Side-chain swaps in a minibinder against a contractile injection system tube protein

The target is a bacterial protein containing a contractile injection system tube protein N-terminal domain: MGIELAMARPPRCVLVNVTSGASIECLFNPTQLSEKVQVHWNRLVVPGLSHHVLQFQSTGNRQFASVEFYADRVFAREQPDAPDILEFRAFLRALTVPPAGTDGVVDTAPPRVLVLWPGVVTVEAVVTSVEFQYRQLALDGGVLVYAASVSFEEILDARVTRNALSEAG

The starting minibinder has 75 residues: QPIEFSQDGKTPYLRIGGKRYPYPPELWIRYLARVLAVLRRAKKAGRLSREERAEIHRLEREFYRELREEARRAQ

In silico complex, binder last:
């Protein structure tokens, strides 16, 4: 298993639906990643001071804009264990809608995604947008090639501090 | 791209900080399996606790440490 498995297929970025536990490996790793953090400062003007005073307001979550996942049906069918491109599309679509309720209560938020991209980023996030650009269609209307542009924002649970009872370390 | 191949096309590696580290698939598969196990044992469905996220990051650091050890042996 080791040597043959080692050479079967190079590792690729994996997306994990945190609600369902399902995972999917992308067909092609994205070629770039844009990471943004917005920091908000209030600018104060103090009479007689030679400069403005900046008061820190907040730091936003990490945002990853328009990460492109390319899909090619012919190439995918030639790869061992590659997901079908329509399966990958369905996986991404599931991240944009609330799942059906499992205990009689309808969930009002789409699933979180865990992005596992070794050497680049490992993050739990919510999808903020998905855009499919269908670049090649068959004459019968089937999808052959698309690019999926996905944006996500890192999501962290708030820390709760209650008077000297602070979080266990 | 973070995953590259040797000139003969058979040896994958990661480029980290301008250095190349061997990328044995066994290390990747073990890392992925351990991360998915954390998710499977998560205390609340649909989210990861701070402790569970920390564990995933610990697994990532262990994976990088093992990659660096493999790169050192290849020298």
């Amino acid at each position: 298993m080791g040597i043959e498995l080692a050479m079967a297929r190079p590792p690729r970025c994996v997306l994990v639906n945190v609600t369902s536990g399902a995972s999917i490996e992308c067909l092609f790793n994205p070629t770039q990643l844009s990471e943004k953090v917005q920091v908000h400062w209030n600018r104060l003007v103090v009479p007689g001071l030679s400069h403005h005073v900046l008061q820190f307001q907040s730091t936003g979550n990490r945002q990853f804009a328009s990460v492109e996942f390319y899909a090619d049906r012919v190439f995918a069918r030639e790869q061992p264990d590659a997901p079908d491109i329509l399966e990958f599309r369905a996986f991404l679509r599931a991240l944009t809608v609330p799942p059906a309720g499992t205990d009689g209560v309808v969930d009002t938020a789409p699933p979180r995604v865990l992005v596992l991209w070794p050497g680049v980023v490992t993050v739990e996030a919510v999808v903020t947008s998905v855009e499919f650009q269908y670049r090649q269609l068959a004459l019968d209307g089937g999808v052959l090639v698309y690019a999926a542009s996905v944006s996500f924002e890192e999501i962290l649970d708030a820390r709760v501090t209650r008077n000297a009872l602070s979080e266990a370390g | 791209q973070p995953i590259e191949f040797s000139q003969d096309g058979k040896t994958p590696y990661l480029r980290i900080g301008g250095k190349r580290y061997p990328y044995p698939p066994e290390l990747w598969i073990r890392y992925l399996a351990r991360v998915l196990a954390v998710l499977r044992r998560a205390k609340k469905a649909g989210r990861l606790s701070r402790e569970e996220r920390a564990e995933i990051h610990r697994l990532e650091r262990e994976f990088y440490r093992e990659l660096r050890e493999e790169a050192r042996r290849a020298q």

Every structure and change in binding here comes from computation, and none has been checked by experiment.

The site spans several target strands and their neighboring loops. The binder's first helix lays W28, V35, L36 and L39 across a hydrophobic patch that includes target V14, V16, V18 and L116. Its second helix runs past target P118, G119, T122 and E124, while its first strand sits beside target P10. Each design is made from the best one so far, the current lead.

With F63W in place, the binder is predicted to outperform the starting design. Both rings rest against target P118 from the second helix, though the pose shifts. Tryptophan's broader face may cover the proline better. W63 joins the lead.

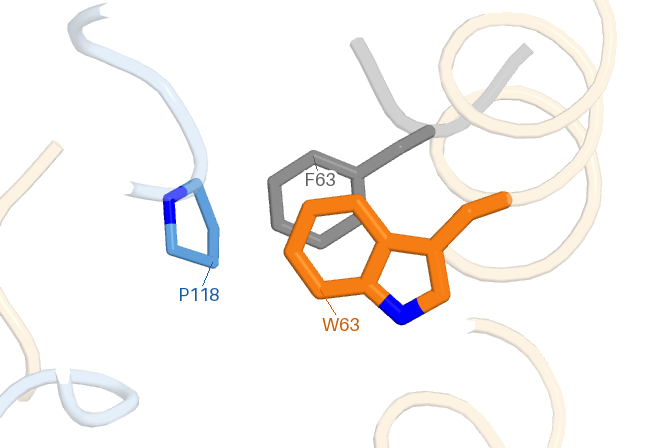
F63W beside target P118, with the old side chain gray, the new one orange and target residues blue. These views use one predicted model apiece and draw its polar contacts as dashes; only those that persist from model to model count as bonds in the text.

When H57R is introduced, the modelled complex is far weaker. Histidine in the second helix leans on target T122, whereas the arginine version finds no reliable placement. A compact ring may fit here more easily than a long, charged chain. H57 stays.

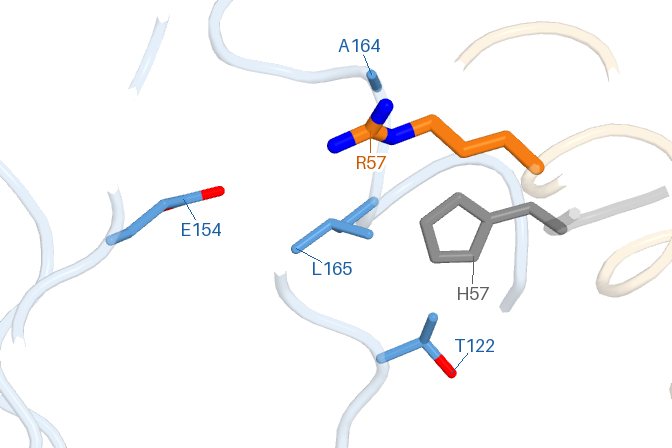
H57R with target T122, E154, A164 and L165.

For G46A, the computed verdict is a badly impaired binder. Glycine, in the loop between the helices, only grazes target V18, T19 and R112, yet adding a methyl group leaves the binding mode uncertain. The loop may have little room, or need a backbone shape that glycine adopts best.

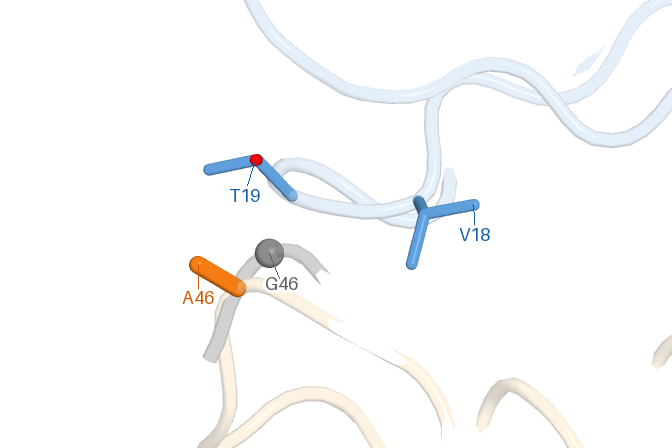
G46A near target V18 and T19.

Predicted binding by the E60Q variant trails the current lead by a wide margin. Glutamate in the second helix hydrogen-bonds to target T122, and with glutamine no convincing complex emerges. The two are nearly the same size, which suggests that the charged carboxylate, a stronger hydrogen-bond acceptor, matters.

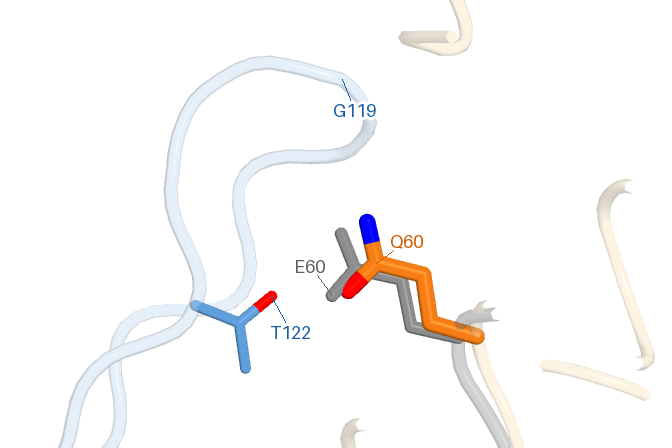
E60Q laid onto the earlier pose, with target G119 and T122.

With G46D, affinity is expected to fall sharply. Glycine's light brush with target V18, T19 and R112 gives way to an unsettled pose. Aspartate could in principle pair with that arginine, but the similar result with alanine points to a loop that resists added side chains.

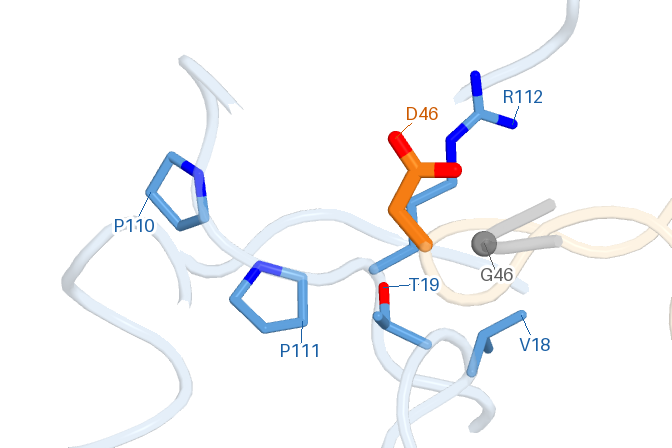
G46D laid onto the earlier pose, with target V18, T19, P110, P111 and R112.

Carrying Y31T, the binder is predicted to fall far short of the current lead. Tyrosine in the first helix only skims target L116 and T122, so direct contacts hardly explain why the threonine version cannot be placed with confidence. A small, beta-branched residue may weaken the helix or its packing.

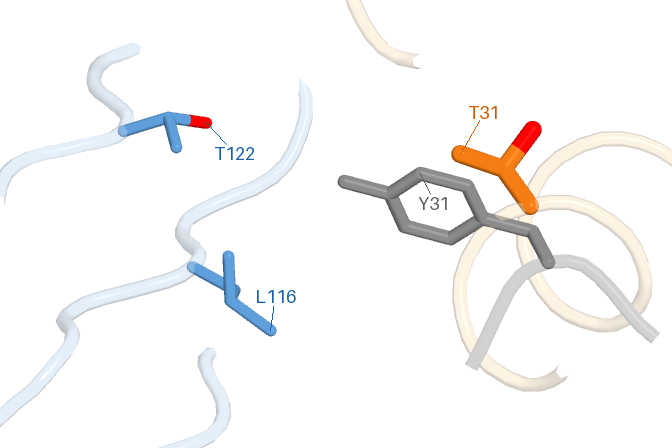
Y31T beside target L116 and T122.

When R53K is introduced, the modelled complex is tighter. In the current lead, this second-helix arginine forms a salt bridge with target E124. Lysine keeps the bridge and, in a shifted pose, also packs against E124 and hydrogen-bonds to the backbone of target I155. Its compact charged tip seems to reach both partners more easily. K53 is carried forward with W63.

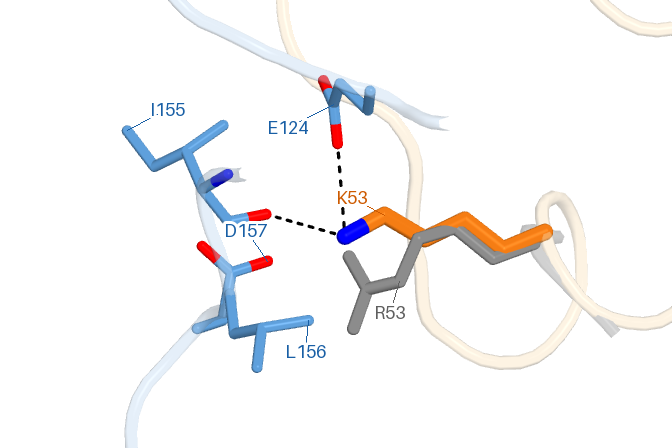
R53K with target E124, I155, L156 and D157.

The computed verdict on K53G is an impaired binder. Glycine holds none of lysine's contacts with target E124 and I155. The pose also moves, and binder L48 loses its packing against target L114, so the cost appears to spread beyond the swapped residue.

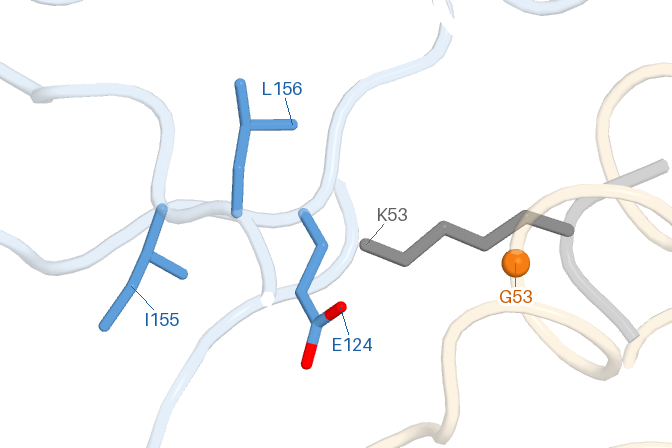
K53G with target E124, I155 and L156.

Predicted binding by K53A lags far behind the current lead. A methyl group cannot replace the salt bridge to target E124 or the hydrogen bond to I155, and no dependable pose results. The contacts do not explain why alanine costs more than glycine, but both results argue for a long, positive side chain.

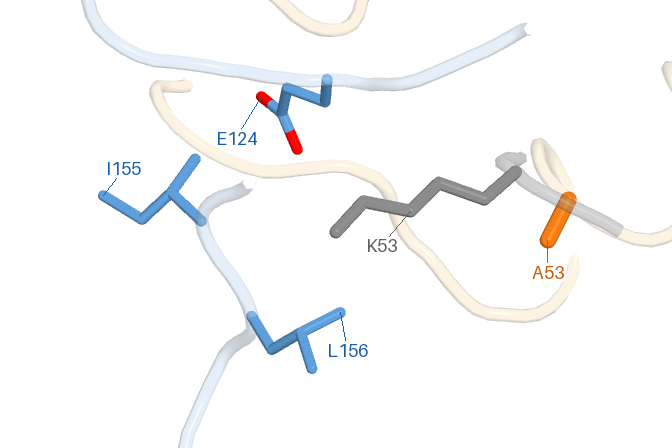
K53A laid onto the earlier pose, with target E124, I155 and L156.

With P12V, affinity is expected to stay about level. Proline in the binder's second strand touches target P10 and P11, while valine keeps only P10. Another small hydrophobic residue apparently suffices, and the lead retains proline.

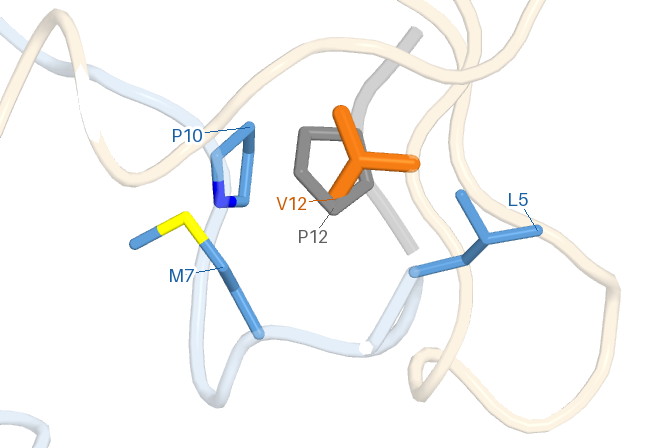
P12V with target L5, M7 and P10, the old binder laid onto the new pose.

With Y31F in place, the binder roughly matches the current lead in predicted binding. Tyrosine's faint contact with target L116 and T122 disappears, and phenylalanine makes no lasting one. Set beside Y31T, this suggests that the ring matters, perhaps as support within the binder, and the hydroxyl is dispensable. Y31 stays.

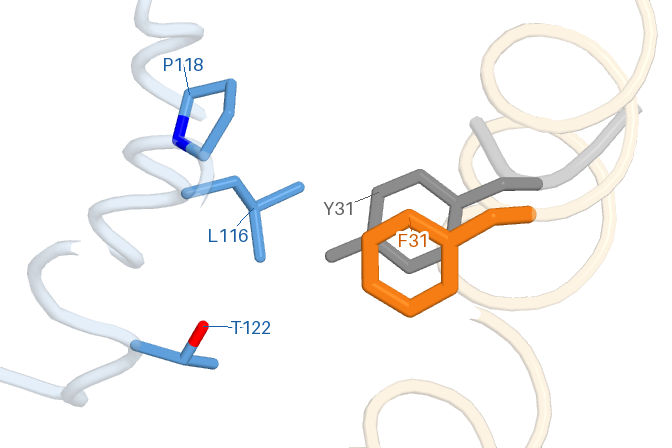
Y31F near target L116, P118 and T122.

When E60R is introduced, the computed complex is much weaker. Arginine cannot accept a hydrogen bond from target T122 as glutamate can, and the binder's placement becomes uncertain. Both a neutral and a positive replacement now point to a preference for negative charge here.

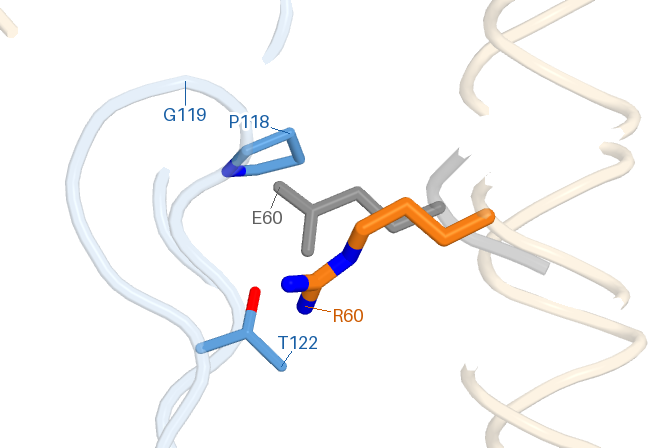
E60R laid onto the earlier pose, with target P118, G119 and T122.

For S6G, the predicted verdict is a greatly improved binder. Serine in the first strand has no stable target contact, and glycine merely brushes target P10. The gains appear elsewhere as the pose shifts: binder Q7 packs against target P10, binder P12 against target A8, and binder W63 against target P11. Glycine may give the strand room or flexibility to settle against this loop. G6 joins W63 and K53 in the lead.

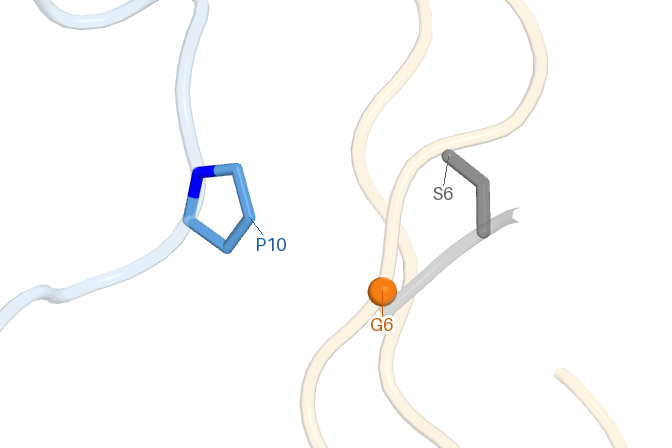
S6G beside target P10, the old binder laid onto the new pose.

Modelled binding by the G6N variant trails the current lead. Asparagine grazes target P10 just as glycine does, but the pose shifts and binder P12 loses target A8. Like serine, it may hinder the fit that glycine allows, so G6 remains.

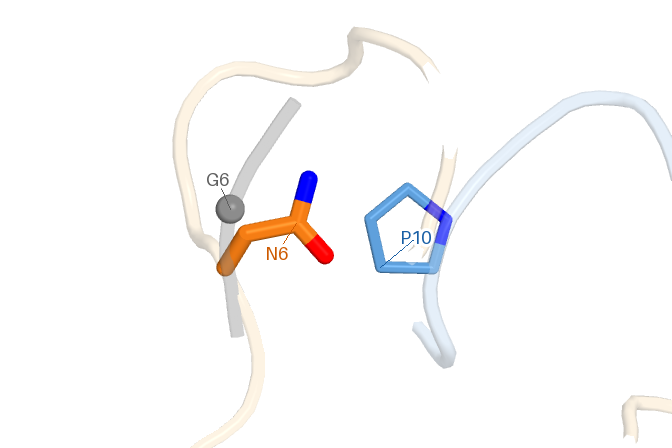
G6N beside target P10.

With H57R, now made on the lead carrying G6 and K53, affinity is expected to stay about the same. Histidine's packing against target T122 goes, arginine finds no steady partner, and binder R50 loses its contact with target R159. The same swap was very costly earlier, so the interface may now have enough support elsewhere to absorb it. The lead keeps H57.

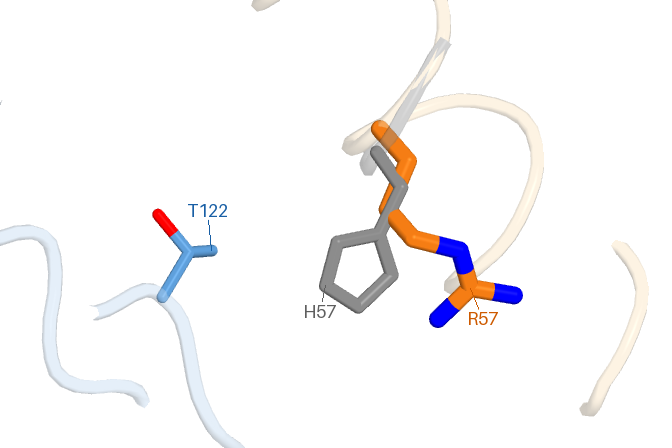
H57R beside target T122.

The best design overall combines S6G, R53K and F63W, and is predicted to bind far better than the start, with a confidently modelled interface: QPIEFGQDGKTPYLRIGGKRYPYPPELWIRYLARVLAVLRRAKKAGRLSREEKAEIHRLEREWYRELREEARRAQ

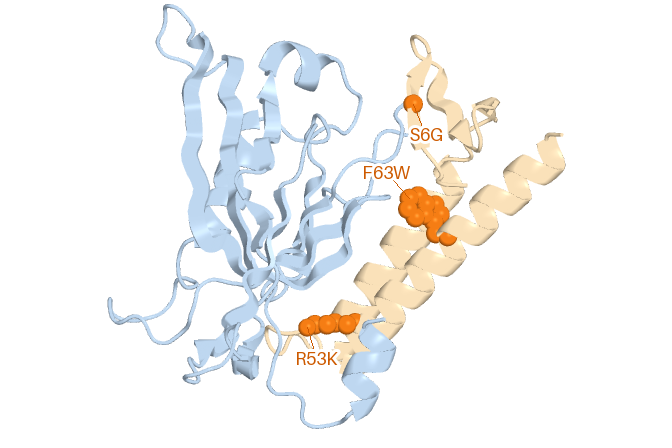
The final complex, with the target pale blue, the binder pale orange and side chains that differ from the start as orange spheres.

For this target, the predictions favor a hydrophobic center, with binder W28, L32, L36, L39 and L48 covering the patch around target V14, V16, V18 and L114. Aromatic rings meet the target's prolines: binder F5 and Y23 at the P10 and P11 loop, and tryptophan at binder position 63 against both P11 and P118.

Along the second helix, they favor glutamate at 60 for target T122 and lysine at 53 for target E124 and the I155 backbone. Histidine is the safer choice at 57, where tolerance of arginine depends on the rest of the design.

They also favor glycine at binder positions 6 and 46 and an aromatic ring at 31, although these hardly touch the target. The swaps to avoid are those that add side chains at these glycines, remove that ring, neutralize or reverse the charge at 60, or cut back the lysine at 53.